# Substitutions in a nanobody against a Luteolibacter nucleotidyltransferase domain

A helical phenylalanine marked the modelled binding site on the target, a nucleotidyltransferase domain-containing protein from Luteolibacter. Nearby lay acidic strand residues and a tyrosine-bearing helix. All structures and changes in binding described here were computed, and none was measured.

Target sequence: MNALFSIHADEIARLCEKHGVLKLSAFGSSVREDFDPETSDVDVIAVFNSTREPGYADRYLDLALSLEQLFGRAVDLLTPGSIRNPHFASTLAQEAVSIYESQDHQAA

Starting nanobody: QVQLVESGGGLVQPGGRLRLSCAASGFTFSLFIMQWYRQSPGTERELVAAISRSGSFTDYGDSVKGRFTISRDNAKTTVYLEMNSLKPEDTATYYCSANNEFDEYWGRGTQVTVSS

The predicted pose of the binder on its target:
Amino acid sequence: MNALFSIHADEIARLCEKHGVLKLSAFGSSVREDFDPETSDVDVIAVFNSTREPGYADRYLDLALSLEQLFGRAVDLLTPGSIRNPHFASTLAQEAVSIYESQDHQAA
Amino acid sequence: QVQLVESGGGLVQPGGRLRLSCAASGFTFSLFIMQWYRQSPGTERELVAAISRSGSFTDYGDSVKGRFTISRDNAKTTVYLEMNSLKPEDTATYYCSANNEFDEYWGRGTQVTVSS
């Protein structure tokens, strides 16, 4: 796991719980050795507990902004709903590395 | 007004090369996943290539893998498709597409014809 995520693990968990995120995973350069901790964008994909309720757009945007403040750089926040093509979704899922999973999701 | 304008299409011989561009305006380009799709008459539109917002993650349709490369320049609000080793099967209208969690936009397409 990239040190950026492990150093901030408690705050990542707090933000995910606050915004109803079941799972947060890193992908792209965030999971590769070419990641530059000072300049690379942070690429993450979040599974929200619900995307159908009023206020979802605000939760999505607030999470993205909070993660940008936490990491001090741009955050590319995706969800399964952001990925319209099944092939793209499958290949991204193969690369993604979990950085947070909610207690409810884990304990099931 | 949102616009996605494809260019660079044309007639090329088998084995040839083309570079497509898609110039974007009217939205915050860096917040969108960019994609190239293609469609031949009588077929369904199919994914050619996709690129994440930062450009850090790309994916390709099986039939173009290793021959096509997608890239983006967020400062110029443009996405590209480098097409190498073109085959007659690549003949299609190529469409630029942009989406995020809430919005989806499409260009009008550019024609690529690979014929001897």

Numbering ran sequentially along each chain, without an antibody scheme. Substitutions refer to the binder, and each mutant was compared with the working design, the best obtained up to that point.

## I33T, E101M and F102W

With I33T, E101M and F102W, predicted affinity fell. In CDR1, I33 had packed against target L78, S82 and F88. In CDR3, E101 had hydrogen-bonded to target Y56, T79 and S82, and F102 had rested on target Y56, A57 and Y60. Methionine could not be expected to replace those bonds, but the mutant had no reliable placement from which to assign blame.

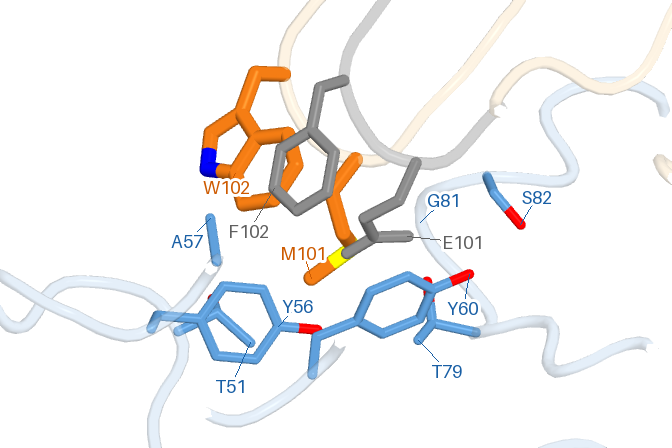
E101M and F102W near target Y56, Y60 and T79, with old side chains gray, new ones orange and target residues blue. Here and below, any dashes link polar atoms that lie close in one sampled model; only those that persist from model to model count as bonds in the text.

## S52M and E101P

Introduced together, S52M and E101P were a large setback for predicted binding. S52 in CDR2 had only grazed target F27 and F88, and methionine added bulk there. Proline removed the hydrogen-bonding side chain of E101 and probably constrained CDR3. No dependable complex emerged.

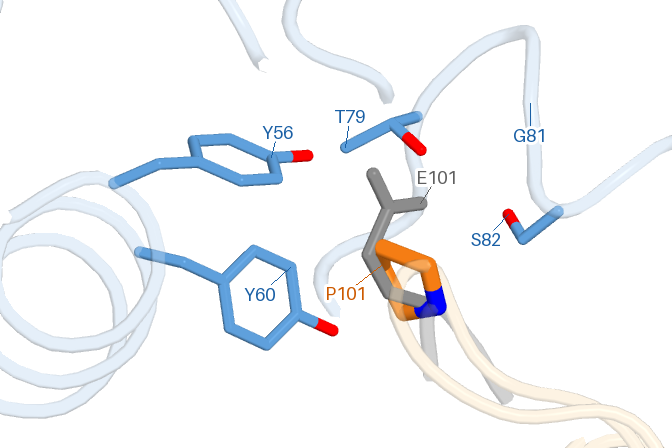
E101P near target Y56, T79 and S82.

## S56A and N99Y

Our model suggested that S56A with N99Y greatly hindered recognition of the target. S56 in CDR2 had hydrogen-bonded to target D43, and N99 in CDR3 to the backbone of target S82. Alanine lacked the hydroxyl and tyrosine was much bulkier than asparagine, though the uncertain pose left their effects unresolved.

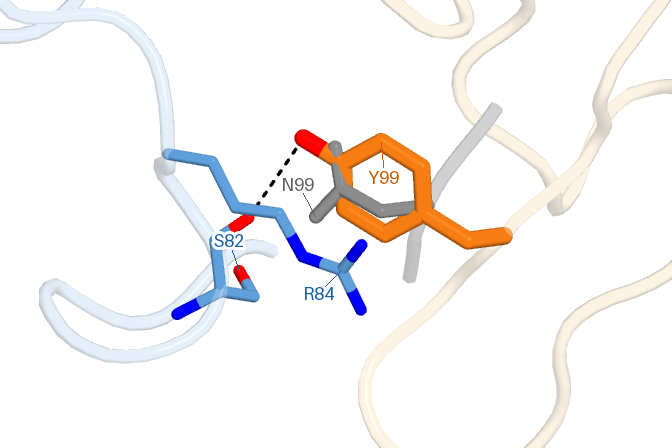
N99Y beside target S82 and R84.

## L31S and R53I

When we introduced L31S and R53I, we saw tighter predicted binding. Position 31 in CDR1 made no stable contact before or after. In CDR2, isoleucine gave up the salt bridge from R53 to target D76 but still packed against target D76 and L78. A compact hydrophobic group may have suited this strand surface, although neither substitution was tested alone. This mutant became the working design.

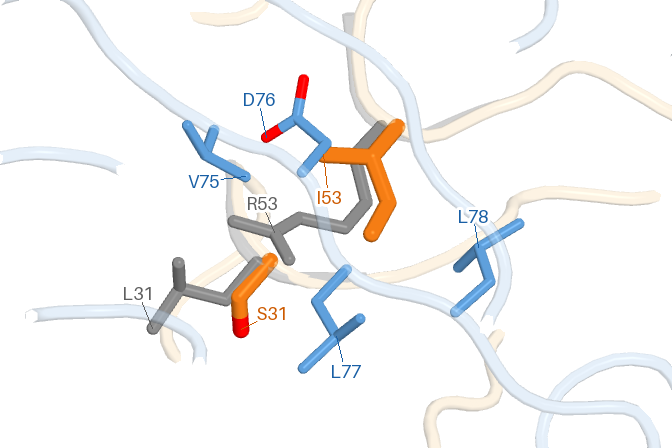
R53I and L31S, shown with target D76 and L78.

## S54P, F57Y and D59F

The mutant carrying S54P, F57Y and D59F, all in CDR2, appeared to have lower predicted affinity than the working design. Proline lost the hydrogen bond from S54 to target D43 and lay against target D76. Y57 gained a hydrogen bond to target E95 but left target T91. F59 exchanged hydrogen bonds to target H87 and T91 for packing, while binder I33 lost touch with target F88. The missing D43 bond was one plausible cost.

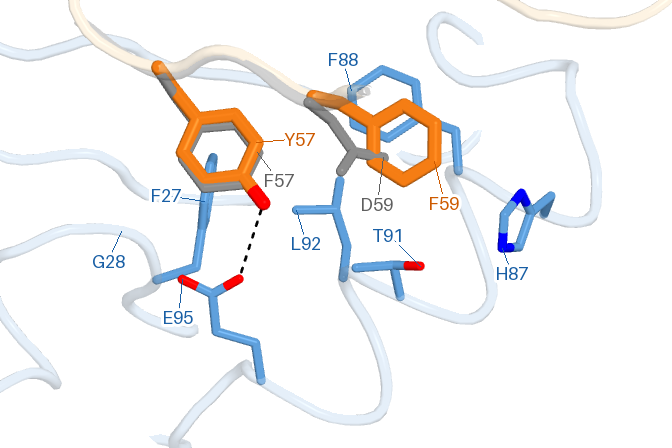
F57Y and D59F near target H87, F88 and E95, with the old binder laid onto the new pose.

## I53K, N100Y and E104W

For I53K, N100Y and E104W, predicted affinity was greatly diminished. Lysine returned a positive charge near target D76. In CDR3, tryptophan removed the salt bridge from E104 to target R84, and tyrosine enlarged N100, which had a backbone hydrogen bond to the same arginine. The mutant could not be placed with confidence.

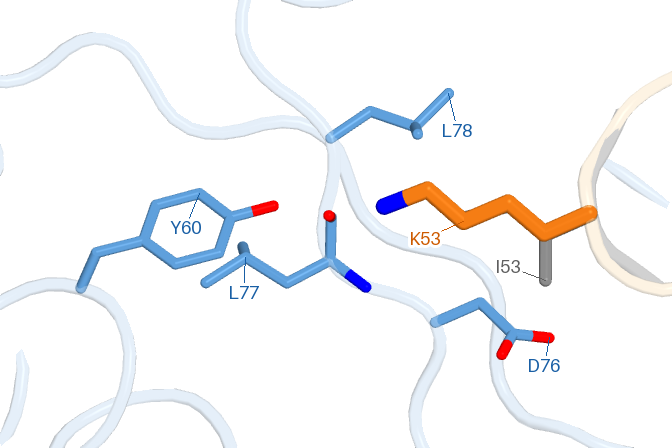
I53K near target D76 and L78, with the mutant laid onto the earlier pose.

## S54G, D59E and N100F

With S54G, D59E and N100F, computed affinity fell sharply, and no credible pose remained. Glycine removed the hydroxyl facing target D43, glutamate lengthened the side chain bonded to target H87 and T91, and phenylalanine added bulk beside target R84. Any of these could have contributed.

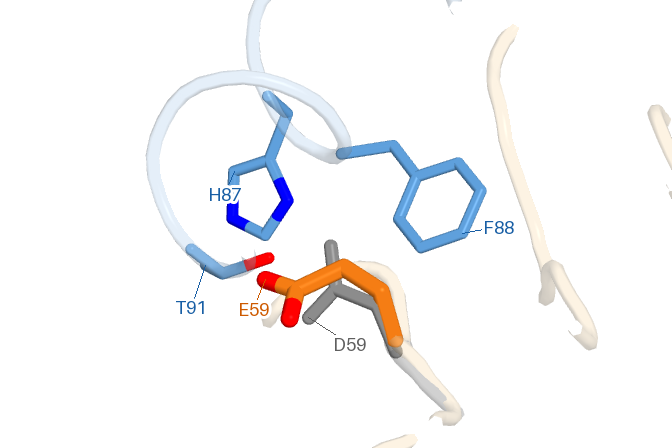
D59E near target H87, F88 and T91, with the mutant laid onto the earlier pose.

## S52G, I53R and E101P

In this binder, S52G, I53R and E101P together were a major setback for predicted binding. Arginine had already been accommodated beside target D76 in the starting design. Suspicion therefore fell more on the flexible glycine in CDR2, or on proline, which again removed the E101 bonds to target Y56, T79 and S82. The binding geometry was unresolved.

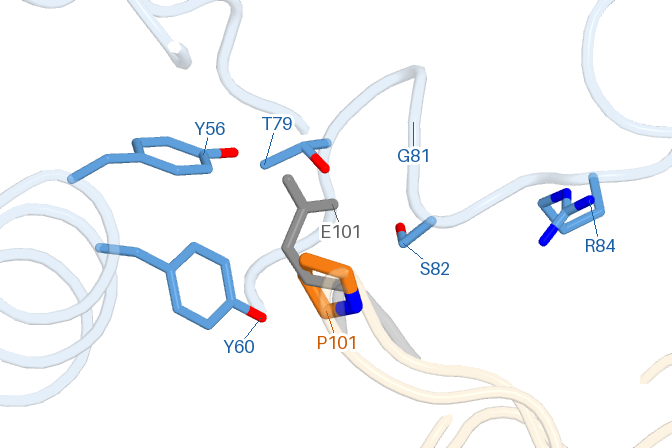
E101P among target Y56, Y60, T79 and S82.

## N99E and N100L

The model suggested that N99E with N100L severely hindered recognition. Both asparagines had lain against target R84, and N99 had also bonded to the backbone of target S82. Glutamate could not donate that bond, and leucine may have altered the shape of CDR3. Without a trustworthy pose, these remained conjectures.

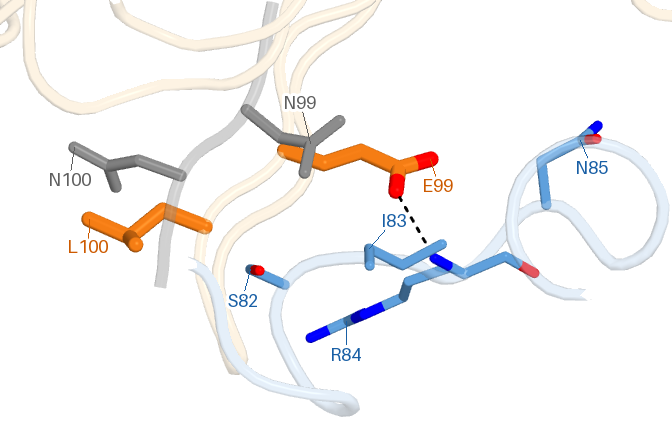
N99E and N100L near target S82, I83 and R84.

## S52V, D59F and N99I

Introducing S52V, D59F and N99I gave tighter predicted binding. Valine turned a glancing contact into packing on target F27. F59 lay against target H87, F88 and T91, and I99 against target I83 and R84, both giving up hydrogen bonds. Framework residue L47 also reached target F88. Hydrophobic coverage probably outweighed the lost bonds, but D59F had also appeared in a weaker mutant and could not be credited alone. All three substitutions were carried into the working design.

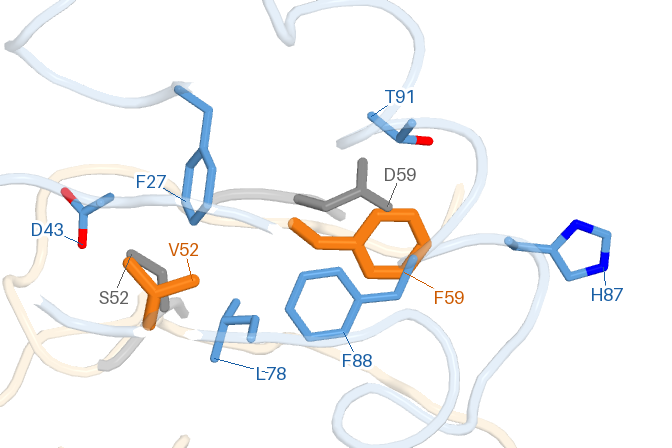
D59F and S52V with target F27, H87, F88 and T91.

## F59K and N100L

The predicted affinity of the F59K, N100L mutant appeared far lower, and its placement was uncertain. Lysine put a flexible cation where a ring had covered target H87, F88 and T91. Leucine again replaced N100 beside target R84, as in an earlier weak mutant, so either change might have been responsible.

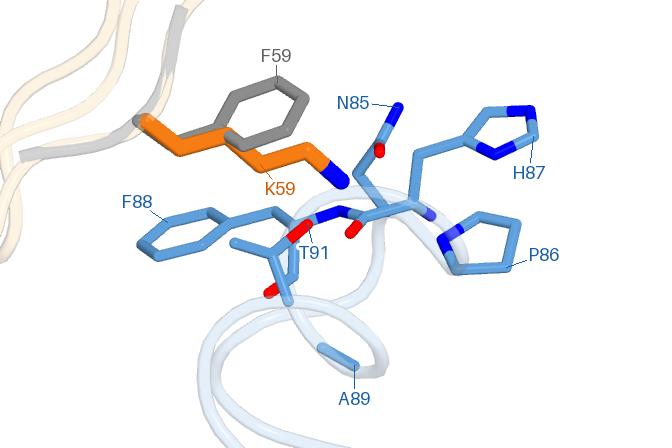
F59K near target H87, F88 and T91, with the mutant laid onto the earlier pose.

## F57W and F102Y

Predicted affinity after F57W and F102Y was much diminished. F57 had fitted among target F27, F88, T91, L92 and E95, and F102 against target Y56, A57 and Y60. Both positions stayed aromatic, so added size or polarity may have been poorly tolerated at one or both. No reliable complex was available to check this.

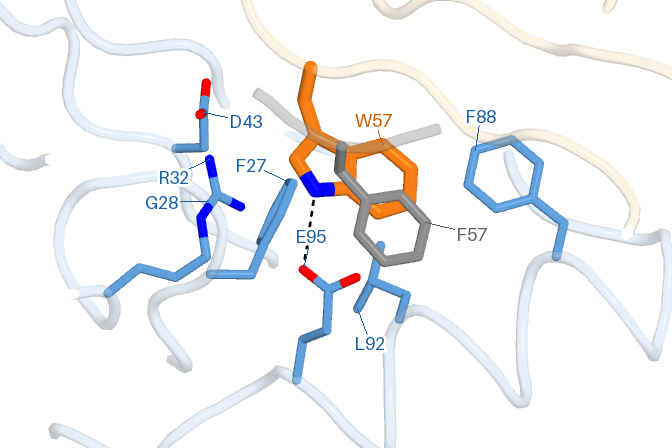
F57W near target F27, F88, L92 and E95.

## I33M, I53H and E101W

With I33M, I53H and E101W, modelled affinity dropped steeply. M33 kept target F88 but lost L78, whereas H53 touched both target D76 and L78. W101 packed on target Y56 and Y60 but made none of the glutamate's hydrogen bonds. Binder V52 also left target F27, and S54 switched from target D43 to D76. Aromatic packing at 101 apparently did not offset these losses.

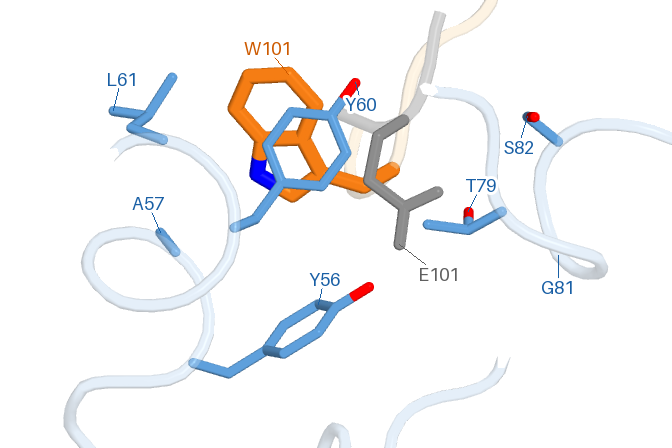
E101W near target Y56, Y60, T79 and S82.

## V52G, F59D and E101P

Introduced jointly, V52G, F59D and E101P were a large setback for predicted binding. Glycine removed the side chain touching target F27, and aspartate replaced the ring on target F88. Proline again eliminated the polar side chain at 101. As with the earlier E101P mutants, no convincing pose was found.

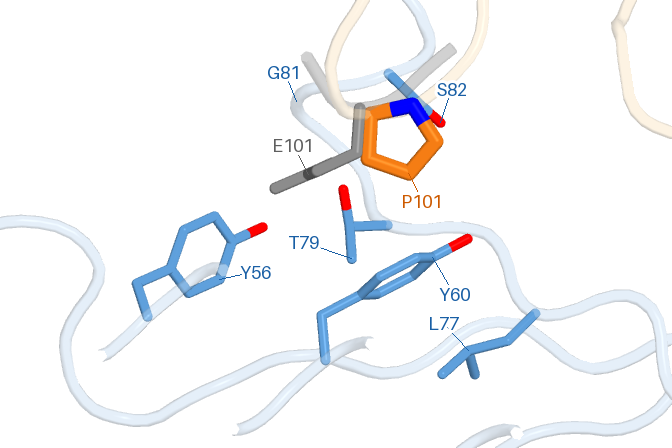
E101P beside target Y56, Y60 and T79.

## V52T and S54E

Our model suggested that V52T with S54E strongly hindered recognition. Neither new residue held a stable contact, so the packing on target F27 and the bond from position 54 to target D43 were gone. The binder shifted, and its I33 lost target L78. Glutamate was plausibly repelled by target D41 and D43, although threonine also made position 52 more polar.

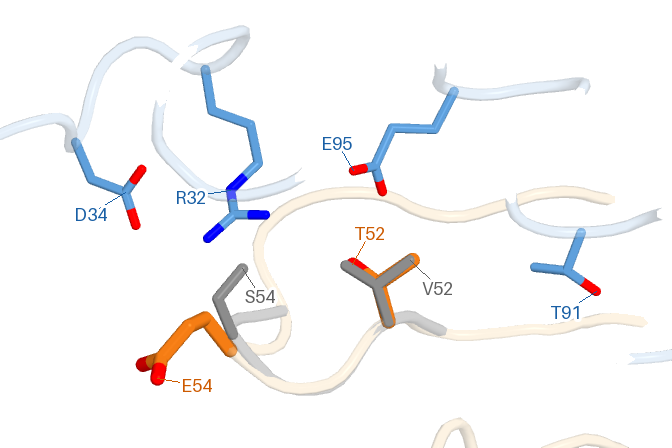
V52T and S54E with target R32, D34, T91 and E95, the old binder laid onto the new pose.

## I53R and E101Q

When I53R and E101Q were introduced, predicted binding loosened. Arginine restored the salt bridge to target D76. Glutamine hydrogen-bonded to target Y60 in place of Y56, T79 and S82, and binder N100 lost its backbone bond to target R84. The result was consistent with a preference for a carboxylate at 101, but arginine had also been present in the weaker starting design.

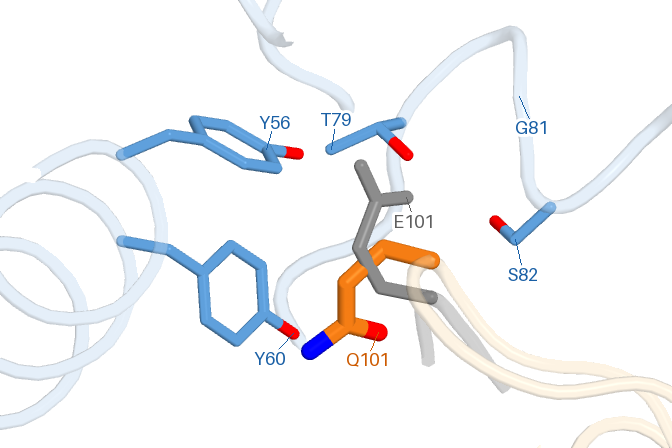
E101Q near target Y56, Y60, T79 and S82.

## V52A, F59D and I99Q

The V52A, F59D, I99Q mutant seemingly had lower predicted affinity than the working design. Alanine only brushed target F27, and glutamine only skimmed target S82 and R84. D59 regained its hydrogen bonds to target H87 and T91, but binder L47 lost target F88. This again suggested that hydrophobic packing served these positions better as a group.

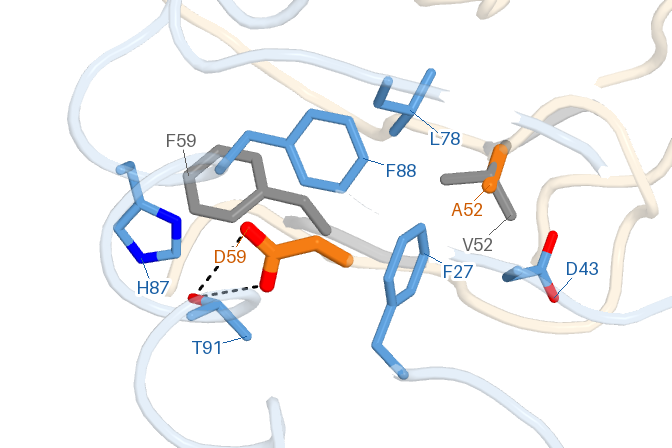
F59D and V52A with target F27, H87, F88 and T91.

## I33Y, F57G and F102L

For I33Y, F57G and F102L, predicted affinity was greatly reduced, with no well-defined complex. Tyrosine may have crowded the space beside target L78 and F88. Glycine removed the ring that had spanned target F27, F88 and L92, and leucine replaced the aromatic partner of target Y56 and Y60.

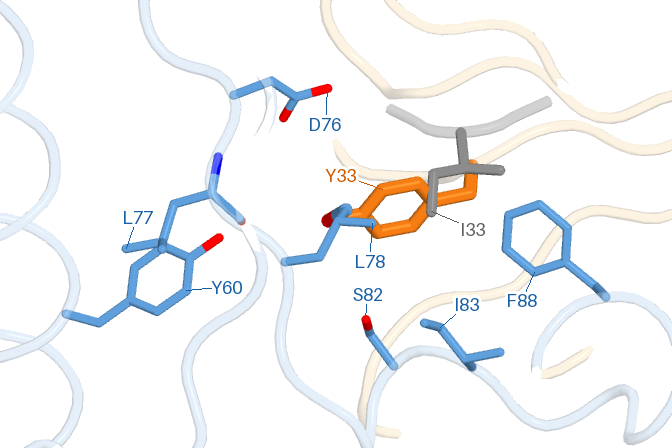
I33Y near target L78, S82 and F88.

## The overall best design

The best design carried L31S, S52V, R53I, D59F and N99I. Its predicted binding was far better than that of the starting nanobody, with moderate confidence in the modelled interface.

Final sequence: QVQLVESGGGLVQPGGRLRLSCAASGFTFSSFIMQWYRQSPGTERELVAAIVISGSFTFYGDSVKGRFTISRDNAKTTVYLEMNSLKPEDTATYYCSAINEFDEYWGRGTQVTVSS

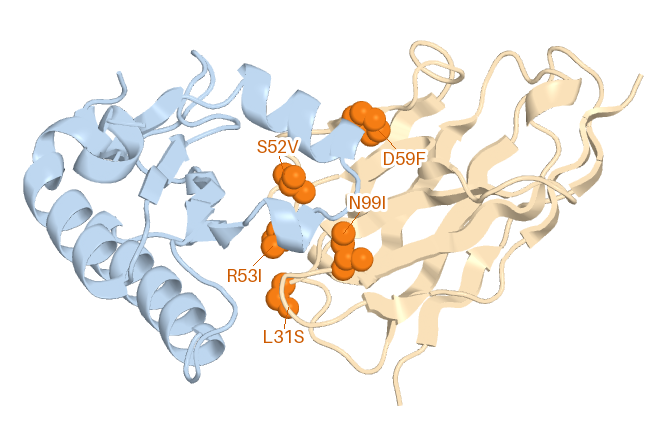
The final complex, with the target pale blue, the binder pale orange and side chains differing from the start as orange spheres.

## What the predictions favored

The predictions favored a hydrophobic cover over target F88, supplied by binder I33, L47, A50, F57 and F59, with V52 against target F27 and I99 against target I83 and R84. Isoleucine at 53 sufficed beside target D76 without a salt bridge.

Around this core, they favored small hydroxyl side chains at binder 54 and 56 for target D43, and glutamate at 101 for target Y56, T79 and S82. The best design also kept F102 against the target's tyrosines, and N100 and E104 against target R84.

The changes to avoid were replacing E101 or N100, putting an acid or proline at 54, and altering the size of I33, F57 or F102. Every mutant with such a change had weaker predicted binding, but substitutions always came in groups, so each positional preference remained an inference.